# Reading a nanobody interface against a DUF2147 protein

The target is a DUF2147 domain-containing protein from Alphaproteobacteria, and the sequence may represent just one domain of it. The site spans helices, strands and loops, mixing lysines and acidic residues with hydrophobic side chains.

Target sequence: MKPCSLPIAAASLLALCWPAAASAEPYYGLWRNPKDSVRVRTHPCGARLCGTVEWANDKAKADAREGGTENLVGTELFRDFRPGKNDIWRGKVFVPDMNKTFSGTLTVTDGGGTLRARGCLFAGVGCKSQYWTRIDEAAPR

Our binder is a 115-residue nanobody, starting as: QLQLVESGGGLVQAGGSMRLSCAASRNSDLIIMGWHRQAPGKQRELVAKIMIGGTKYADSVKGRFTISRDNTKNTVYLQMNSLKVEDTAVYYCAASFELLANYYWGQGTQVTVSS

This is the structural model for those sequences.
Amino acid sequence: MKPCSLPIAAASLLALCWPAAASAEPYYGLWRNPKDSVRVRTHPCGARLCGTVEWANDKAKADAREGGTENLVGTELFRDFRPGKNDIWRGKVFVPDMNKTFSGTLTVTDGGGTLRARGCLFAGVGCKSQYWTRIDEAAPR
Amino acid sequence: QLQLVESGGGLVQAGGSMRLSCAASRNSDLIIMGWHRQAPGKQRELVAKIMIGGTKYADSVKGRFTISRDNTKNTVYLQMNSLKVEDTAVYYCAASFELLANYYWGQGTQVTVSS
């Protein structure tokens, strides 16, 4: 949360402002992987950015169970991301099929429509990016 | 598109050994490769997985099966030792370019262990 910590006397203003440094807001939302088999919601987690599986199709859930992950929906895949240099967010990615956590980066591109997850997986394997597409969530009417 | 071709299955007596191979048609960036199996009347289950950072085995095969990968040939192997009748199944190669549940599957190869 935010530098807008209010004294008690200011509580009546109720301007719960996320500061104008809205570098995290383009990172919030619902995102699908290329096959639309898994959807991850990115959300605040304290002063960090996290991502949790909100939906998965039956095949993805079955694949996850075969790999040892009983409850794919609700699994936190993106953990404790913080803004770093050059607007690259750094944190950890959980790989449930291997029960392992890796360091990674997140970047929002294409005017907010794409979330790029990038990591270099251990020595001997080059860097790989995975691209998630924003699912448009119209405001409630 | 990625194609996975399994080979090496067949009939073997209990206590014997067998090696399965799975060749991937693409030269690249497969992150996870592994083996699953489906016995008659049962759900398909994990046997072994390999990625950079380690391997994972089903409890029922740990100590008997070994997964390995030859990156120069885009091939993953499953060495199966001390085979049991309950290891009888169709064995499927699986691979993914992603860290999640987005697997490509081979056609399967039959392994039959006779008592």

Every verdict on binding here, like every structure, comes from computation rather than measurement. Numbering runs sequentially along each chain and follows no antibody scheme.

In the starting model, all three of the binder's recognition loops, CDR1 to CDR3, reach the target, as do a few framework residues. Each variant is made from the best design so far, the current lead, and compared with it.

## 1. N102K

Suppose we are deciding whether to order N102K. Is it predicted to bind better or worse than the starting design?

Result: Worse; predicted binding drops.

Binder N102, in CDR3, only grazes target K35. The lysine variant has no reliable pose, so its contacts are unknown. Repulsion between two neighbouring positive charges is a reasonable inference. We keep the starting design.

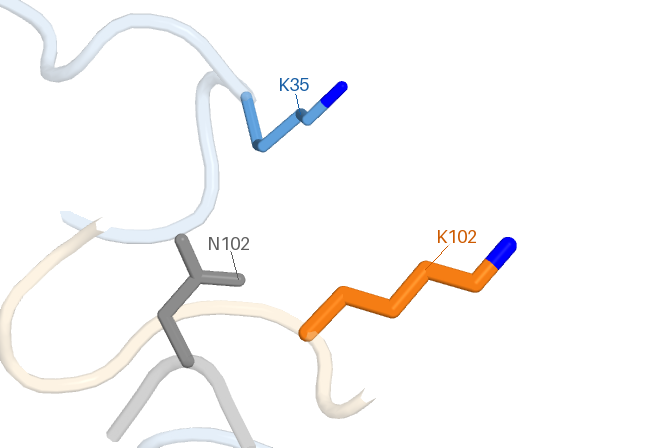
N102K beside target K35, with the old side chain in gray, the new one in orange and the target in blue. Each close-up shows one of several predicted models, with close polar atoms joined by dashes; only those that persist from model to model count as bonds in the text.

## 2. F97W/N102L

Would F97W/N102L be expected to raise or lower binding?

Result: Lower it, most likely.

Both CDR3 residues make marginal contacts, F97 with target Q130 and N102 with target K35. The variant cannot be placed with confidence. Tryptophan adds bulk and leucine removes a polar group, and either could be responsible. Neither is carried forward.

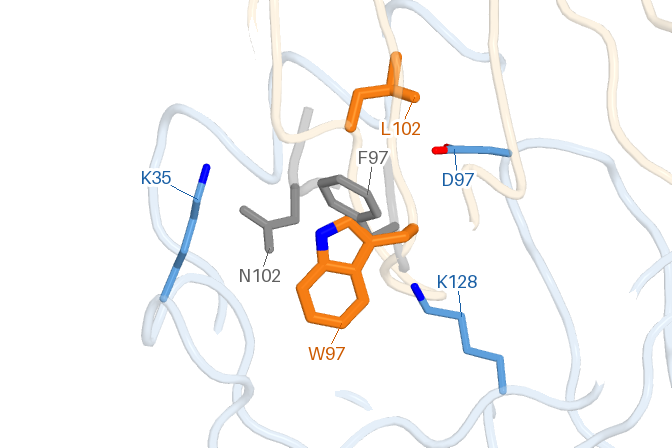
F97W/N102L laid onto the earlier design's pose, with target K35, D97 and K128.

## 3. D29N/F97Y

What is the expected effect of D29N/F97Y?

Result: It is expected to have about no effect on binding.

In CDR1, D29 forms a salt bridge with target K128, which neutral asparagine merely brushes. Binder position 97 skims target Q130 with either ring. Elsewhere, binder E98 and W105 gain packing against target N33 and E66 respectively, while binder L100 loses target W132. The gains may offset the losses, or the salt bridge may be worth little. The current lead stands.

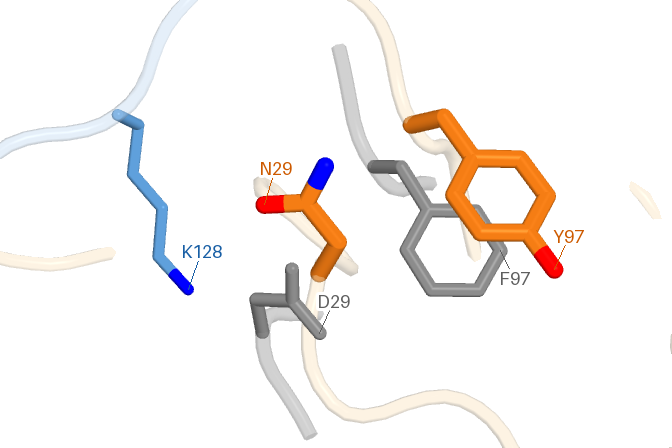
D29N/F97Y, shown with target K128.

## 4. L100W/Y103F

Assume we introduce L100W/Y103F. Is binding predicted to drop?

Result: Yes, it is predicted to drop.

In CDR3, L100 nestles among the hydrophobic target residues V38, L77, P96 and W132, while Y103 rests on target D63 and hydrogen-bonds to target D97. No dependable pose emerges for the variant. Tryptophan may be too large for the leucine's niche, and phenylalanine lacks tyrosine's hydrogen-bonding hydroxyl, but we cannot separate the two effects. We discard both.

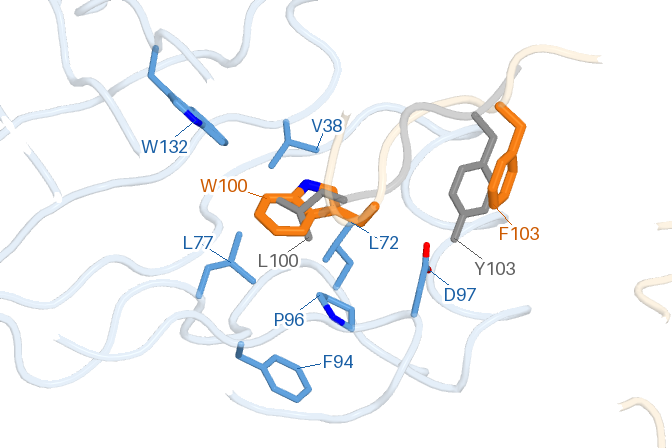
L100W/Y103F among target V38, L77, P96, D97 and W132.

## 5. G53Q

Judge the G53Q variant: does predicted binding drop?

Result: Yes, the prediction is a drop.

Binder G53, in CDR2, hydrogen-bonds through its backbone to target K100. With glutamine, the binder's placement becomes uncertain. Glycine fits tight spaces and adopts backbone angles that other residues find costly, and this loop may need one of those properties. Glycine stays.

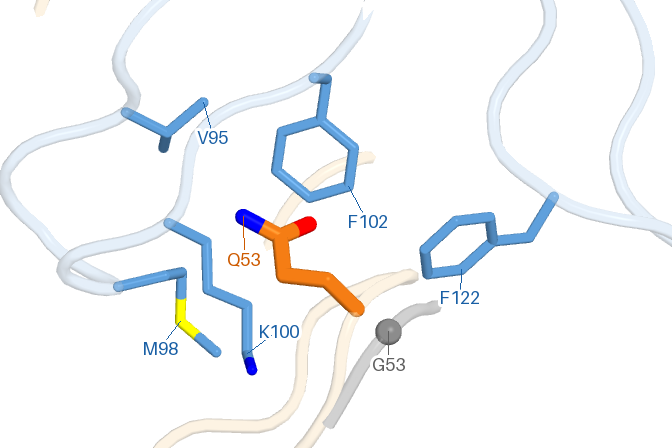
G53Q overlaid on the earlier design's pose, near target M98, K100 and F102.

## 6. A101N

How would you characterise the impact of A101N on the bound state?

Result: The bound state is predicted to be destabilised.

The small A101 of CDR3 lies just within reach of target A60, D63 and D97. Asparagine might crowd this spot, though the variant's model is too uncertain to show it. Light contact need not mean spare room. We retain alanine.

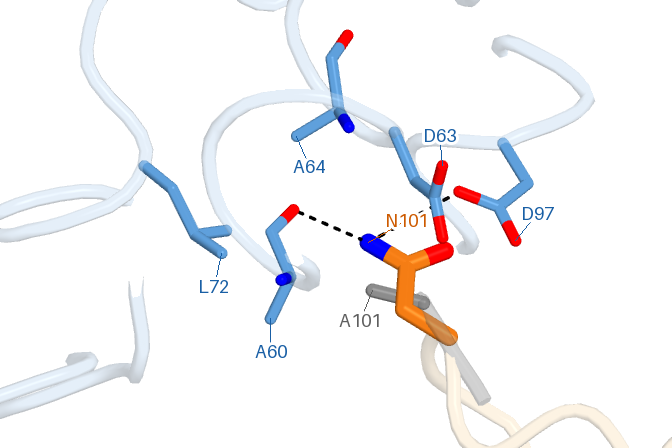
A101N with target A60, D63, A64, L72 and D97.

## 7. K49P/Y103F

Before ordering K49P/Y103F, should we expect better or worse binding than the current lead?

Result: Worse; computed binding falls.

Both binder residues engage target D97: K49 in CDR2 through a salt bridge, and Y103 through a hydrogen bond. They also pack against target M98 and D63 respectively. The variant yields no trustworthy pose. It removes both polar groups, and proline may also distort the backbone, so the blame cannot be assigned to one mutation. The current lead is unchanged.

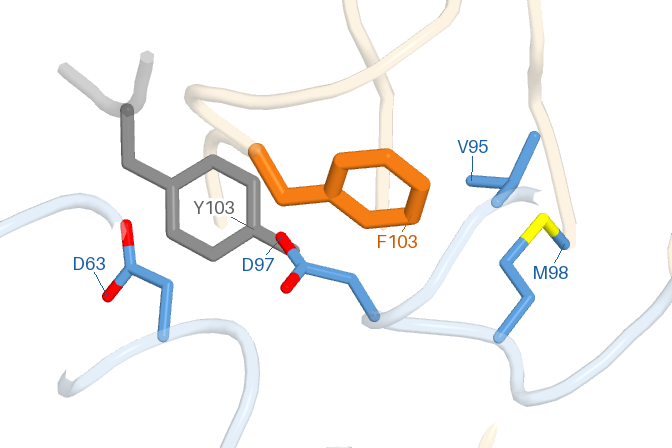
The Y103F mutation with target D63, V95, D97 and M98.

## 8. G53T

Relative to the current lead, should G53T raise or lower binding?

Result: Lower it, according to the prediction.

We are back at the glycine whose backbone bonds to target K100, and again the variant cannot be positioned reliably. Threonine is short and branched, whereas glutamine is long and flexible. That both fare worse suggests the difficulty is having a side chain here at all. G53 remains.

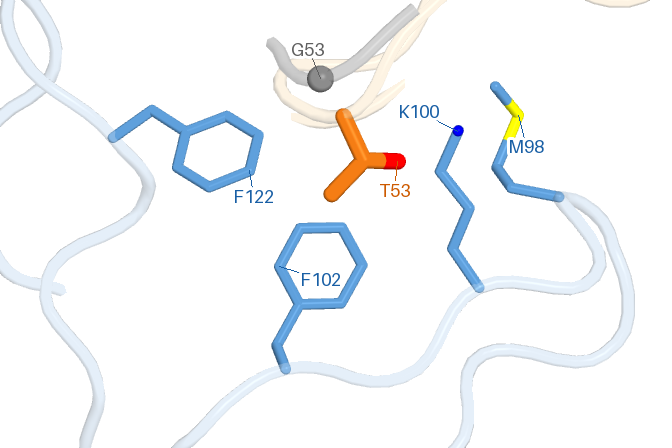
G53T superimposed on the earlier design's pose, with target M98, K100, F102 and F122.

## 9. G54V

Briefly, what effect should we expect from G54V?

Result: It is expected to enhance binding.

Binder G54 hardly reaches target M98 and K100. Valine packs against both, and against target F102 as well. Binder I52 also gains contact with target K128, and binder E98 with target N33. The valine probably covers hydrophobic surface that glycine leaves open, so adjacent glycines can have very different tolerances. G54V becomes the current lead.

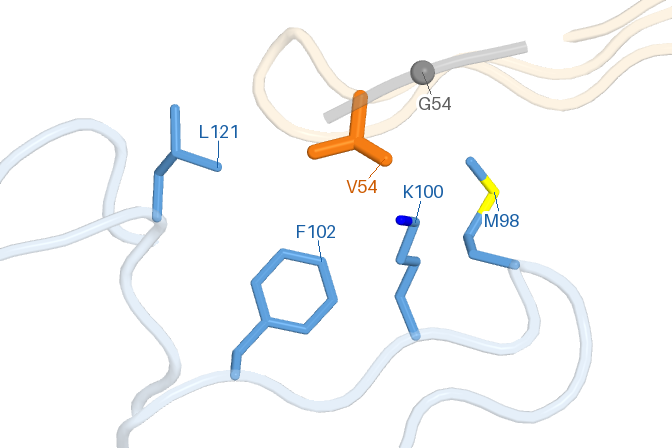
G54V with target M98, K100, F102 and L121.

## 10. I32L

If we now add I32L, is binding predicted to drop?

Result: No, it is predicted to stay about level.

In CDR1, I32 has only glancing contact with target V95 and D97, whereas leucine settles against target M98. Meanwhile, binder K49 loses its salt bridge to target D97, and binder K56 its hydrogen bond to the backbone of target G67. This looks like an even trade of polar contacts for packing, and we keep isoleucine.

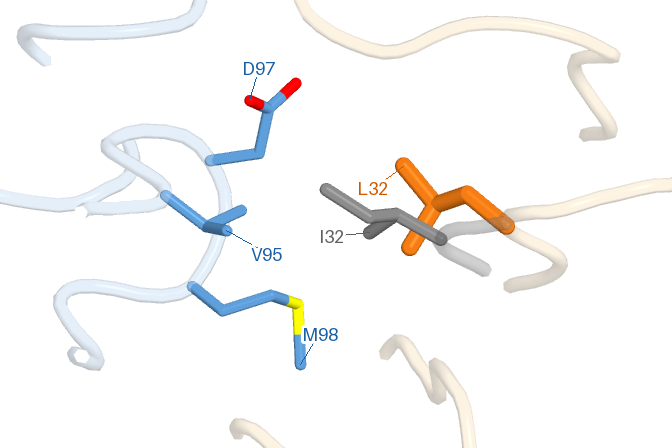
I32L beside target V95, D97 and M98.

## 11. L30D/N102D

What is your verdict on L30D/N102D: does modelled binding drop?

Result: No, modelled binding climbs.

In CDR1, L30 scarcely meets target K128, while aspartate packs against it. Binder N102 hydrogen-bonds to target S37 in the current lead. Aspartate keeps that bond, packs against target K35 and A60, and forms salt bridges with target K35 and K59, although it also approaches the like charge of target D63. Among other changes, binder K56 loses its hold on target D97 and M98.

Acidic side chains plausibly suit these lysines, which agrees with the outcome of N102K. Neither mutation is tested alone, so they share the credit, and both join the current lead.

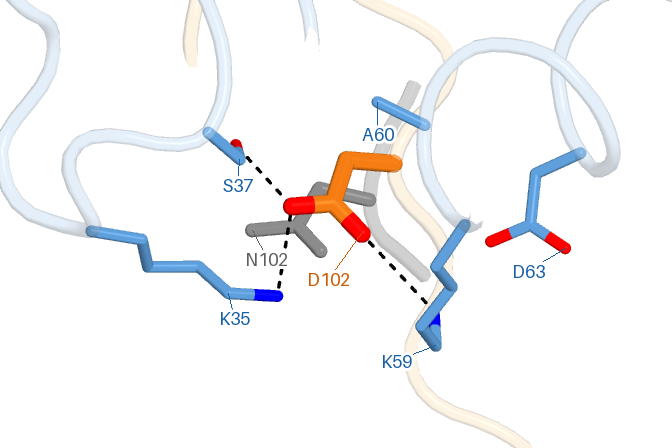
The N102D mutation with target K35, S37, K59, A60 and D63.

## 12. I52F/K56L

Would you expect I52F/K56L to raise or lower binding?

Result: Raise it, and by a large predicted margin.

In CDR2, I52 lies against target L121 and K128. Phenylalanine spreads across target F102, G126, C127 and K128. Binder K56, by now only loosely touching the target, gives way to a leucine that packs against target M98.

The pose also shifts. Binder D30 gains a salt bridge and a backbone hydrogen bond with target K128, while framework R44 loses its salt bridge to target E66. Better hydrophobic coverage is a likely explanation, but we cannot divide the gain between the two mutations and the shift. Both are carried forward.

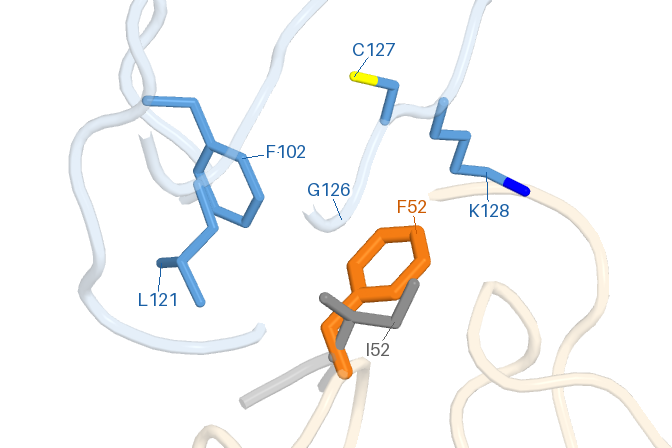
The I52F mutation with target F102, L121, G126, C127 and K128.

## 13. K49H

A short answer, please: what is the expected effect of K49H?

Result: It is expected to diminish binding sharply.

Binder K49 now forms a salt bridge with target E66, hydrogen-bonds to the backbone of target D97 and leans on target M98. Histidine, shorter and mostly neutral, keeps the latter two contacts but loses the bridge. The binder shifts, and its F52 parts from target F102. Binder R44 regains its bridge to target E66, apparently without making up the loss. Lysine's reach and charge seem to matter, and we keep it.

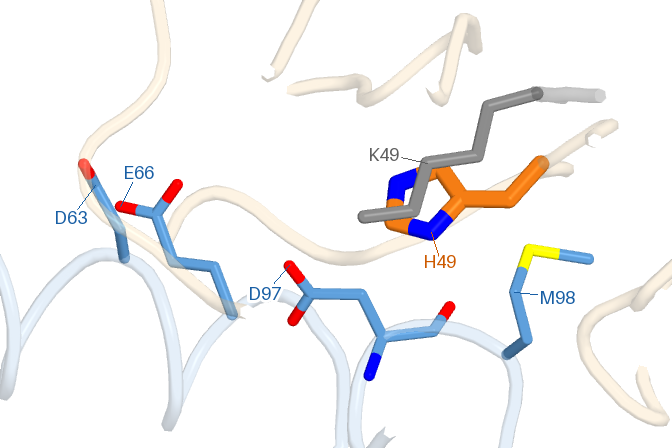
K49H with target D63, E66, D97 and M98.

## 14. E98D/L99I

Suppose we make E98D/L99I. Is binding predicted to drop?

Result: Yes, it is predicted to drop steeply.

In CDR3, E98 packs against target P34 and K35, and L99 against target V95, D97 and K128. Both replacements instead contact and hydrogen-bond to target Q130. Despite some new packing elsewhere, the salt bridges from binder D30 to target K128 and from binder K49 to target E66 disappear.

These mutations look conservative, yet shortening one side chain and moving the branch of the next appears to reseat the loop. We adopt neither.

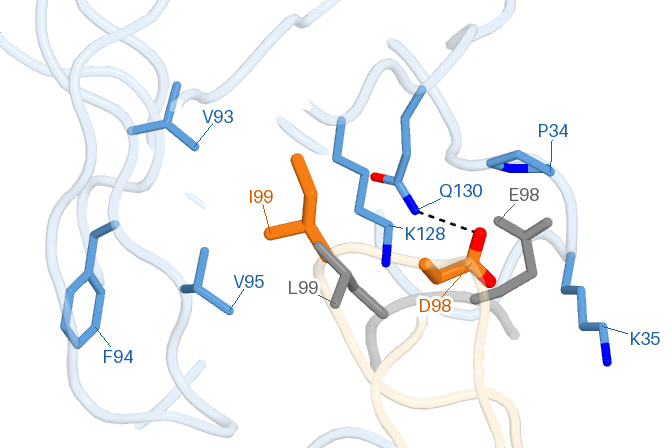
E98D/L99I with target P34, K35, V95, K128 and Q130.

## 15. L100Y/A101D

Weigh up L100Y/A101D: does computed binding drop?

Result: Yes, computed binding drops.

Binder L100 is now surrounded by target V38, A60, D63, A64, L72, P96 and D97, with backbone hydrogen bonds to target S37 and D97. Tyrosine loses the packing with target D63, A64 and L72, along with the bond to D97. At binder position 101, aspartate still touches target K35, but the backbone hydrogen bond moves from target D63 to K59.

The ring may fit poorly, or the new acid may be unwelcome near target D63. The pair is set aside.

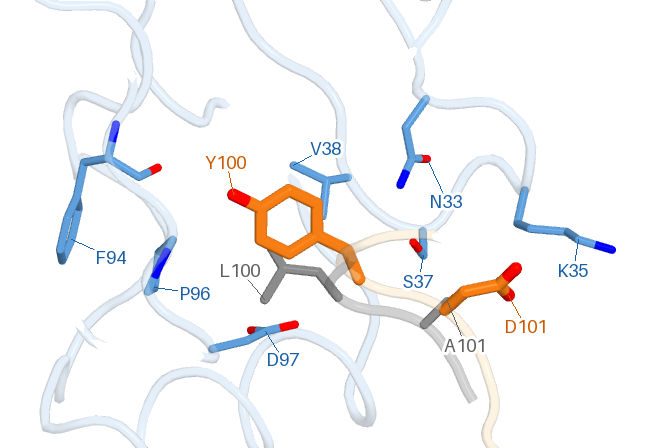
L100Y/A101D with target K35, S37, V38, P96 and D97.

## What this target wants from a binder

The best design is variant 12, which carries L30D/I52F/G54V/K56L/N102D. It is predicted to bind far better than the start, and its interface is modelled with confidence.

Final sequence: QLQLVESGGGLVQAGGSMRLSCAASRNSDDIIMGWHRQAPGKQRELVAKIMFGVTLYADSVKGRFTISRDNTKNTVYLQMNSLKVEDTAVYYCAASFELLADYYWGQGTQVTVSS

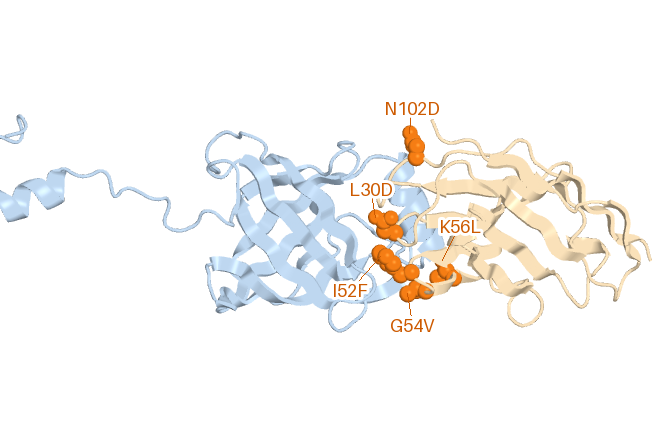
The whole final complex, with the target in pale blue, the binder in pale orange and the side chains that differ from the start as orange spheres.

The predictions favor a hydrophobic CDR2 face, with binder M51, F52, V54 and L56 covering the region around target M98, F102 and L121. Of the mutations there, only G54V shows its benefit in isolation. In CDR3, they favor keeping E98, L99, L100 and A101, with L100 as the likely anchor between the target's helical surface and its P96 loop.

Around that packing, they favor complementary polar groups. Binder D30 pairs with target K128, while binder K49, H36 and Y103 converge on target E66. Aspartate also looks preferable to lysine at binder position 102, though it is not among the final model's main contacts.

They argue against replacing binder G53 or K49, against aromatic rings at position 100 or larger polar residues at 101, and against E98D/L99I. Several of these warnings rest on paired mutations or uncertain poses, so the direction of each prediction is clearer than its cause.